The starting design is an antibody Fv that sits across a helical face and an adjoining loop of its target, a group II intron maturase-specific domain-containing protein from Streptomyces. Nothing here is measured: the structures and all effects on binding are a model's predictions.

Target: MVHGTKADAETLREEIAEVLTTMGLRLSPEKTLITHIEQGLDFLGWHIQRHRKPGTNRHYVYTYPAKKALRAVMAKVKTLCREVGTNQPLDALLVRINPAVRGWCAYFRPGVSFATFSYLRNYMWHTVWRWVQRKHPKTGRKKIFGRYCGRRSWWTGETRELFNPITVGTTRYRYRGLTIPTPWDATG

Starting design: VH: EVQLVQSGAEVKKPGSSVKVSCKASGGIFRYLKISWVRQAPGQGLEWMGGYIIAYDIANYAQKFQGRVTITADESTSTAYMELSSLRSEDTAVYYCARNDFFSPYSSSNSHNALEYWGQGTLVTVSS VL: DIQMTQSPSSLSASVGDRVTITCRASQSIGTYLNWYQQKPGKAPKLLIYDASTLQSGVPSRFSGSGSGTDFTLTISSLQPEDFATYYCQQFDGFRATFGQGTKLEIK

Numbering runs sequentially along each chain rather than following an antibody scheme. CDR-H2 covers target Trp125, Trp129 and Phe145, while CDR-H3 reaches from that aromatic patch to Ser118, Arg121 and Asn122, hydrogen-bonding through its own backbone. The light chain leans on target Phe145, Arg151 and Arg152.

## Variant 1: CDR-H3 and CDR-L3

In heavy-chain His111Phe + light-chain Phe91Trp, the original histidine has no lasting target contact, and the original phenylalanine only grazes target Arg151. By the model's reckoning, this variant binds more strongly than the start, and it becomes the baseline.

Heavy-chain Phe111 now rests against target Phe145 and Ser153. Light-chain Trp91 lies against target Arg151 and hydrogen-bonds to its backbone, which a phenyl ring cannot do. Either substitution could account for the gain.

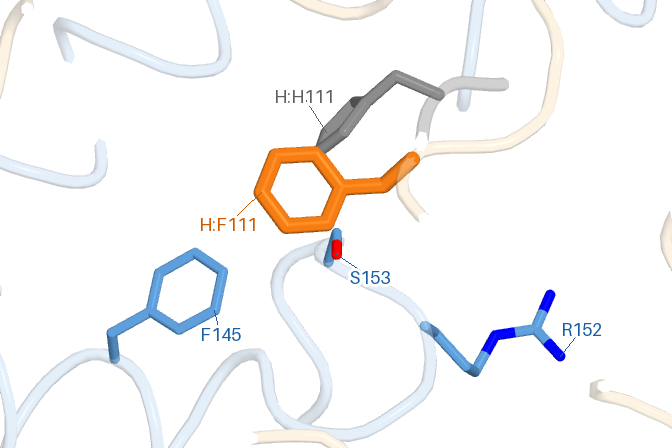
Heavy-chain His111Phe, old side chain gray and new orange, with target Phe145, Arg152 and Ser153 in blue. Only one of the repeated predictions is pictured each time, with dashes for its possible hydrogen bonds; the text goes by what most predictions agree on, which may be fewer bonds.

## Variant 2: Heavy-chain 110

Heavy-chain Ser110Tyr replaces a serine with no regular target partner. Per the model, it probably leaves recognition intact, and the baseline stands. The tyrosine merely brushes target Arg151, Arg152 and Ser153, perhaps burying too little surface to matter.

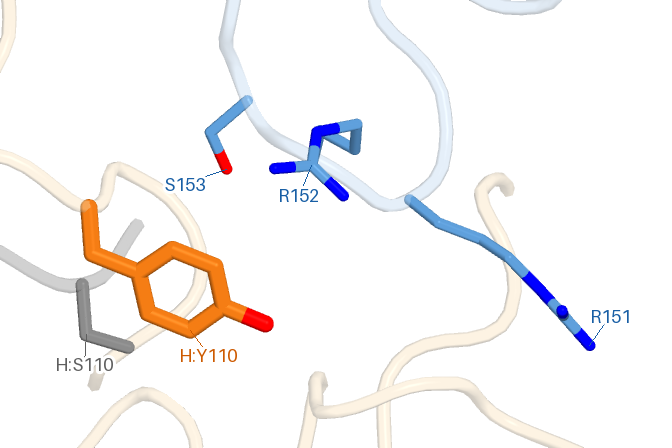
Heavy-chain Ser110Tyr beside target Arg151, Arg152 and Ser153.

## Variant 3: Heavy-chain 57

Heavy-chain Ile57Val shortens a side chain lying against target Arg141, Lys142 and Phe145. The bottom line is poorer predicted binding. The variant cannot be placed reliably, but the missing carbon may help fill the space between the target's aromatic ring and the aliphatic stems of its basic residues.

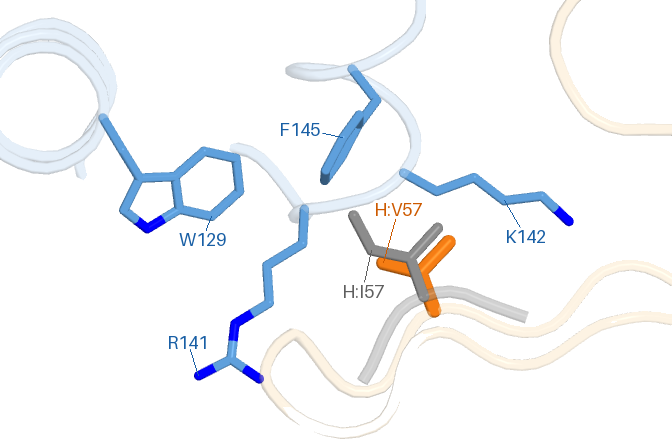
Heavy-chain Ile57Val with target Trp129, Arg141, Lys142 and Phe145.

## Variant 4: CDR-H2 and CDR-H3

Next is heavy-chain Tyr55Ser + Ile57Glu + Phe102His. The tyrosine contacts target Trp125, His126 and Trp129, hydrogen-bonding to His126 and, through its backbone, Arg141. The isoleucine meets target Arg141, Lys142 and Phe145, and the phenylalanine meets Trp125 and Asn122.

The model reckons this a far weaker binder than the baseline. No dependable structure emerges, though three polar replacements plausibly strip away hydrophobic packing.

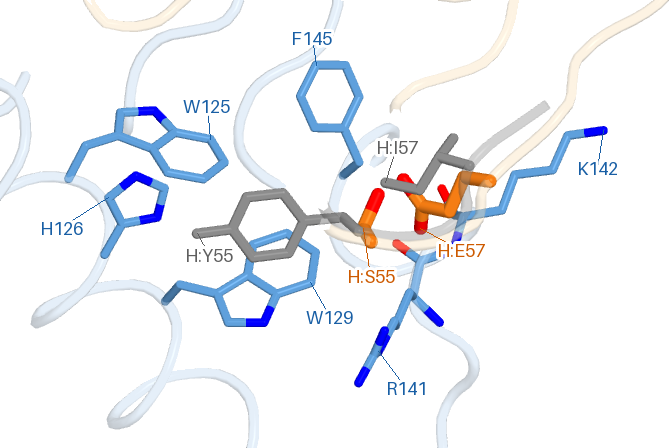
Heavy-chain Tyr55Ser + Ile57Glu, laid onto the earlier pose, near target Trp125, Trp129, Arg141 and Phe145.

## Variant 5: Three loops

Heavy-chain Ile52Tyr + Ser108Glu + light-chain Trp91Gln changes residues that contact target Phe145, Arg121 and Arg151, respectively. According to the model, the combination probably impairs recognition. Its geometry is uncertain, so crowding by the tyrosine, the added charge and loss of the indole all remain possible causes.

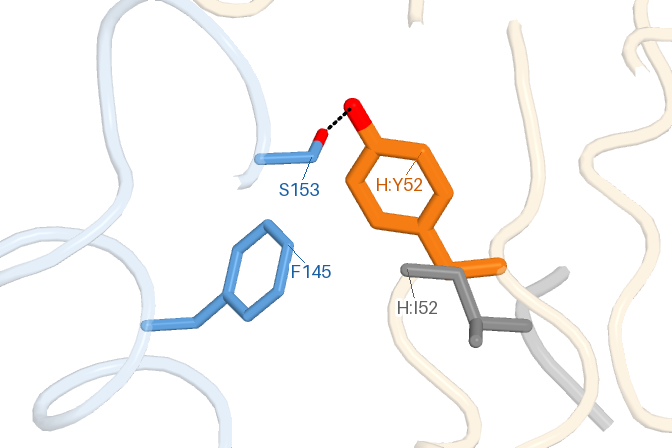
Heavy-chain Ile52Tyr with target Phe145 and Ser153.

## Variant 6: Three tyrosines

In heavy-chain Tyr31Phe + Tyr55Phe + Tyr105Arg, the first tyrosine touches target His126, and the second hydrogen-bonds to it beside the tryptophans. The third contacts target Tyr119 and the Trp184 backbone. The computed verdict is poorer binding. Lost hydroxyls or the new charge could be responsible, but there is no trustworthy pose to check.

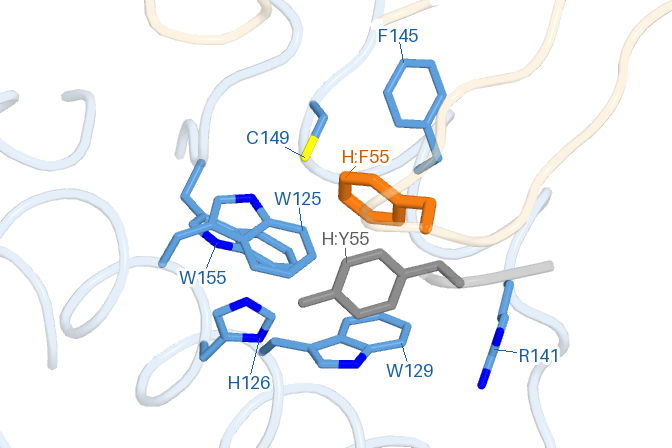
Heavy-chain Tyr55Phe among target Trp125, His126, Trp129 and Phe145.

## Variant 7: Heavy-chain 99

Heavy-chain Asn99Ser alters a residue at the base of CDR-H3 with no persistent target contact. By the model's estimate, this variant is a stronger binder, and it becomes the baseline.

The serine also stays off the target, but heavy-chain Asn109 gains a hydrogen bond to target Asn164, while heavy-chain Tyr105 loses its packing against target Tyr119. The effect looks indirect, perhaps through how the loop settles.

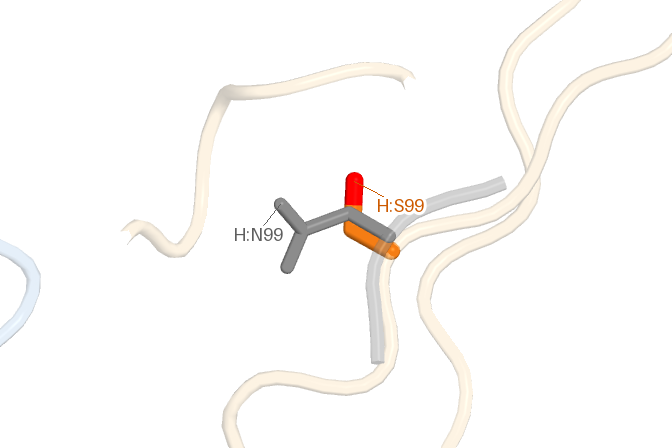
Heavy-chain Asn99Ser, with no target residue near enough to draw.

## Variant 8: Heavy-chain 55 and 109

Heavy-chain Tyr55Phe + Asn109Ser changes side chains that hydrogen-bond to target His126 and Asn164, respectively. Per the model, the pair probably impairs recognition severely. Losing those bonds is a reasonable guess, though the complex is too uncertain to confirm it.

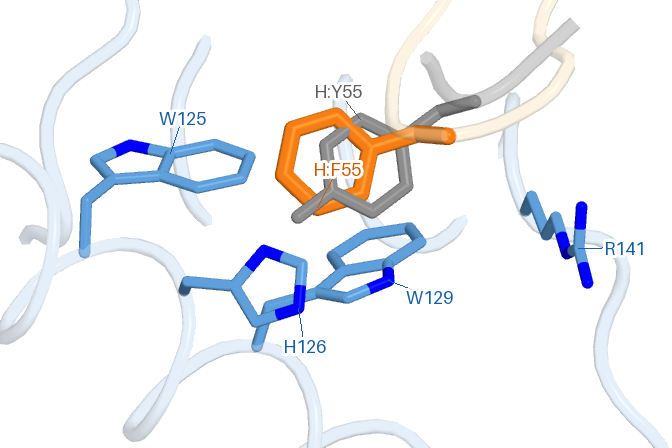
Heavy-chain Tyr55Phe with target Trp125, His126, Trp129 and Arg141.

## Variant 9: Both chains

In heavy-chain Tyr55Ile + Ser110Tyr + light-chain Ala96Gly, only the original tyrosine consistently engages the target, at Trp125, His126, Trp129 and Arg141. The bottom line is greatly improved predicted binding, and all three substitutions enter the baseline.

Heavy-chain Ile55 keeps both target tryptophans and its backbone bond to Arg141, trading His126 for Phe145. Heavy-chain Phe101 also regains target Phe145. A compact hydrophobe may let the antibody seat better on this aromatic patch. The other new residues make no lasting target contact, and Ser110Tyr alone looks neutral earlier, but indirect contributions remain possible.

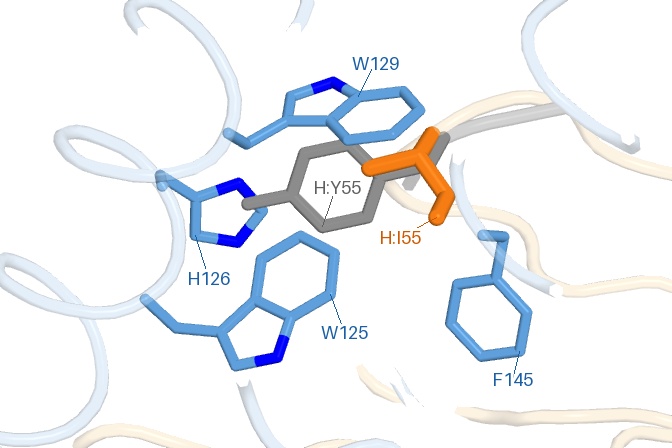
Heavy-chain Tyr55Ile, the old binder laid onto the new pose, with target Trp125, His126, Trp129 and Phe145.

## Variant 10: Heavy-chain 55 and 108

Heavy-chain Ile55Leu + Ser108Glu replaces the isoleucine on the aromatic patch and a serine whose backbone bonds to target Arg121. The model rates this variant a much weaker binder than the baseline. Both positions keep their partners, so the contacts do not explain the drop. The glutamate gains no salt bridge to that arginine.

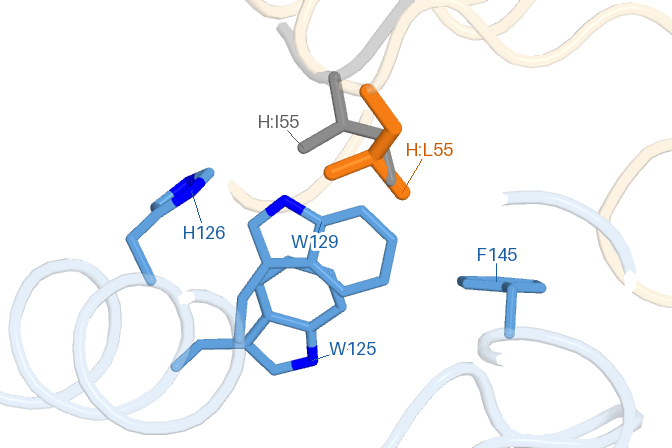
Heavy-chain Ile55Leu with target Trp125, His126, Trp129 and Phe145.

## Variant 11: CDR-H2 and CDR-L3

Heavy-chain Ile55Tyr + light-chain Gly93Ser changes that same isoleucine and a glycine skimming target Gly150 and Arg151. In the model, this probably impairs recognition badly.

The tyrosine recovers its bond to target His126 but gives up Phe145, while the serine remains marginal. This supports a preference for isoleucine over tyrosine, although the serine may share the blame.

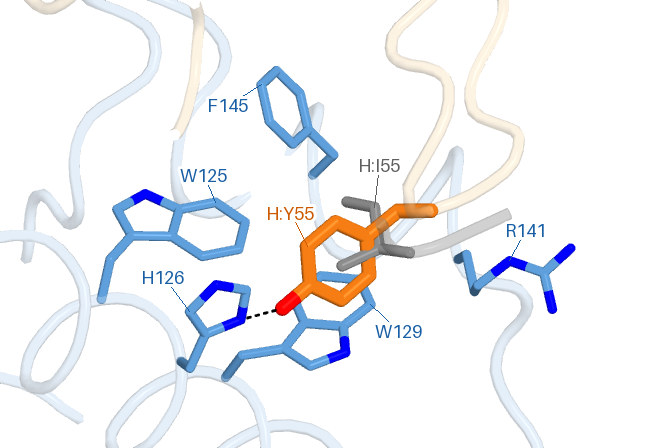
Heavy-chain Ile55Tyr with target Trp125, His126, Trp129, Arg141 and Phe145.

## Variant 12: Within CDR-H3

In heavy-chain Phe102Gln + Ser106Tyr, the phenylalanine nestles among target Arg121, Trp125, Ser153 and Trp154, and the serine's backbone bonds to target Ser118 and Arg121. The predicted upshot is far poorer binding.

The antibody shifts, leaving the glutamine only grazing target Tyr119, Arg121 and Asn122, and the tyrosine against Ile166. Removing the ring probably costs an anchor, though the tyrosine's bulk could also displace the loop.

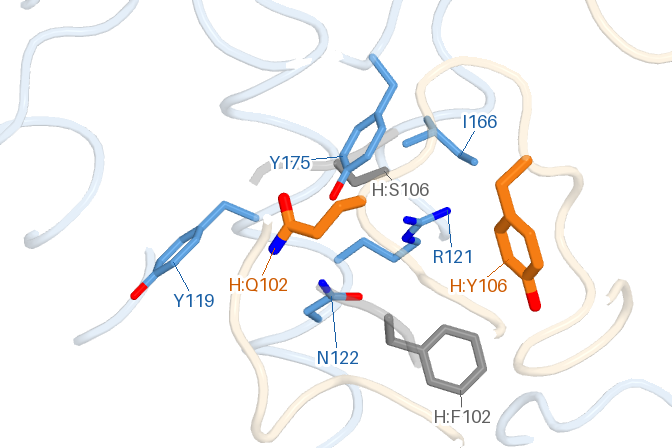
Heavy-chain Phe102Gln + Ser106Tyr, the old binder laid onto the new pose, with target Tyr119, Arg121, Asn122 and Ile166.

## Variant 13: Beside the target loop

Heavy-chain Phe111Lys + light-chain Gly93Ser replaces a ring now resting on target Arg152 and the glycine near target Gly150 and Arg151. By the model's reckoning, the variant binds more weakly than the baseline.

Neither new residue holds a target contact, and heavy-chain Ile52 and Phe101 lose target Phe145. Lysine may be unwelcome beside the target's arginines, but its effect cannot be separated from the serine's.

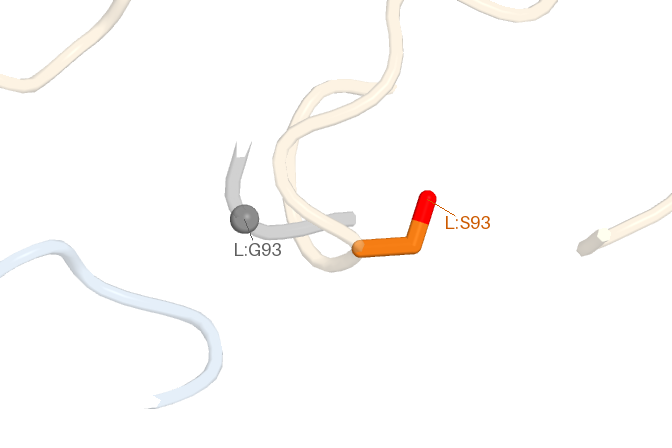
Light-chain Gly93Ser, the old binder laid onto the new pose, with no target residue close enough to draw.

## Variant 14: Three isoleucines

In heavy-chain Ile52Val + Ile57Gln + light-chain Ile29Leu, both heavy-chain isoleucines contact target Phe145, the second also meeting Arg141 and Lys142. The light-chain one brushes target Arg151. Per the model, recognition is probably greatly impaired.

The pose moves, the valine and leucine make no stable target contact, and the glutamine only skims target Arg141 and Lys142. Lost packing around target Phe145 is a likely cause.

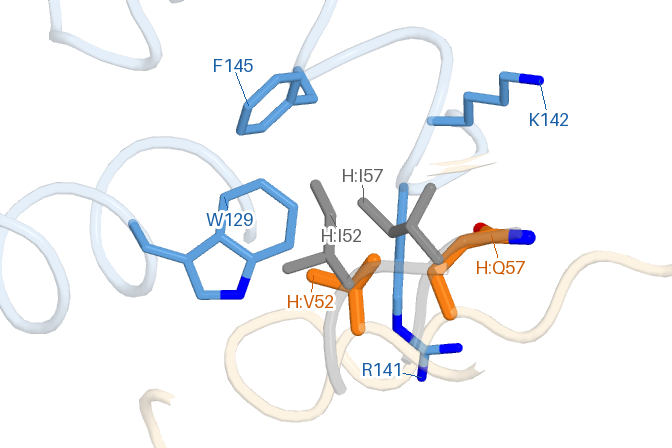
Heavy-chain Ile52Val + Ile57Gln with target Trp129, Arg141, Lys142 and Phe145.

## What the predictions favor

The best design is variant 9, carrying heavy-chain Tyr55Ile + Asn99Ser + Ser110Tyr + His111Phe and light-chain Phe91Trp + Ala96Gly. It is predicted to bind far better than the start, with moderate confidence in the modelled interface.

Final design: VH: EVQLVQSGAEVKKPGSSVKVSCKASGGIFRYLKISWVRQAPGQGLEWMGGYIIAIDIANYAQKFQGRVTITADESTSTAYMELSSLRSEDTAVYYCARSDFFSPYSSSNYFNALEYWGQGTLVTVSS VL: DIQMTQSPSSLSASVGDRVTITCRASQSIGTYLNWYQQKPGKAPKLLIYDASTLQSGVPSRFSGSGSGTDFTLTISSLQPEDFATYYCQQWDGFRGTFGQGTKLEIK

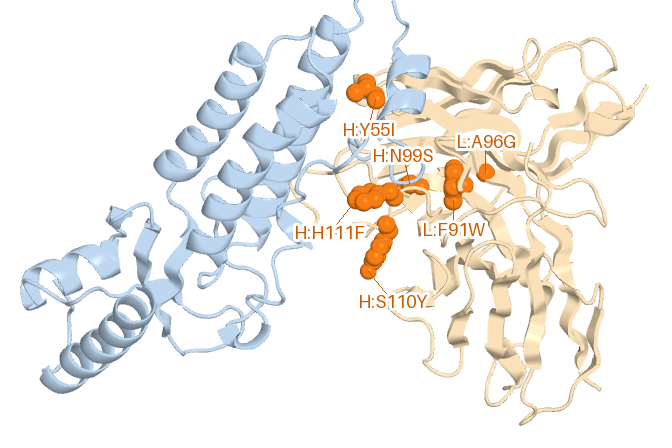
The final complex, target pale blue and binder pale orange, with side chains that differ from the start as orange spheres.

The predictions favor hydrophobic cover over target Trp125, Trp129 and Phe145, supplied by heavy-chain isoleucines at 52, 55 and 57 and phenylalanines at 101 and 102. Of these, only position 57 is tested alone, and even valine falls short there.

Along the target's Arg151 and Arg152, they favor aromatic partners: heavy-chain Phe111 and light-chain Trp91, introduced together, beside the unchanged light-chain Tyr32. In CDR-H3, they favor serine at heavy-chain 99, and the best design keeps serines at 103, 106 and 108, whose backbones bond to target Arg121, plus Asn109 for target Asn164.

The main things to avoid appear to be polar or shortened side chains on the aromatic patch. Heavy-chain Tyr55Phe, heavy-chain Ser108Glu and light-chain Gly93Ser also deserve caution: each appears only in variants predicted to bind worse, though always alongside other substitutions.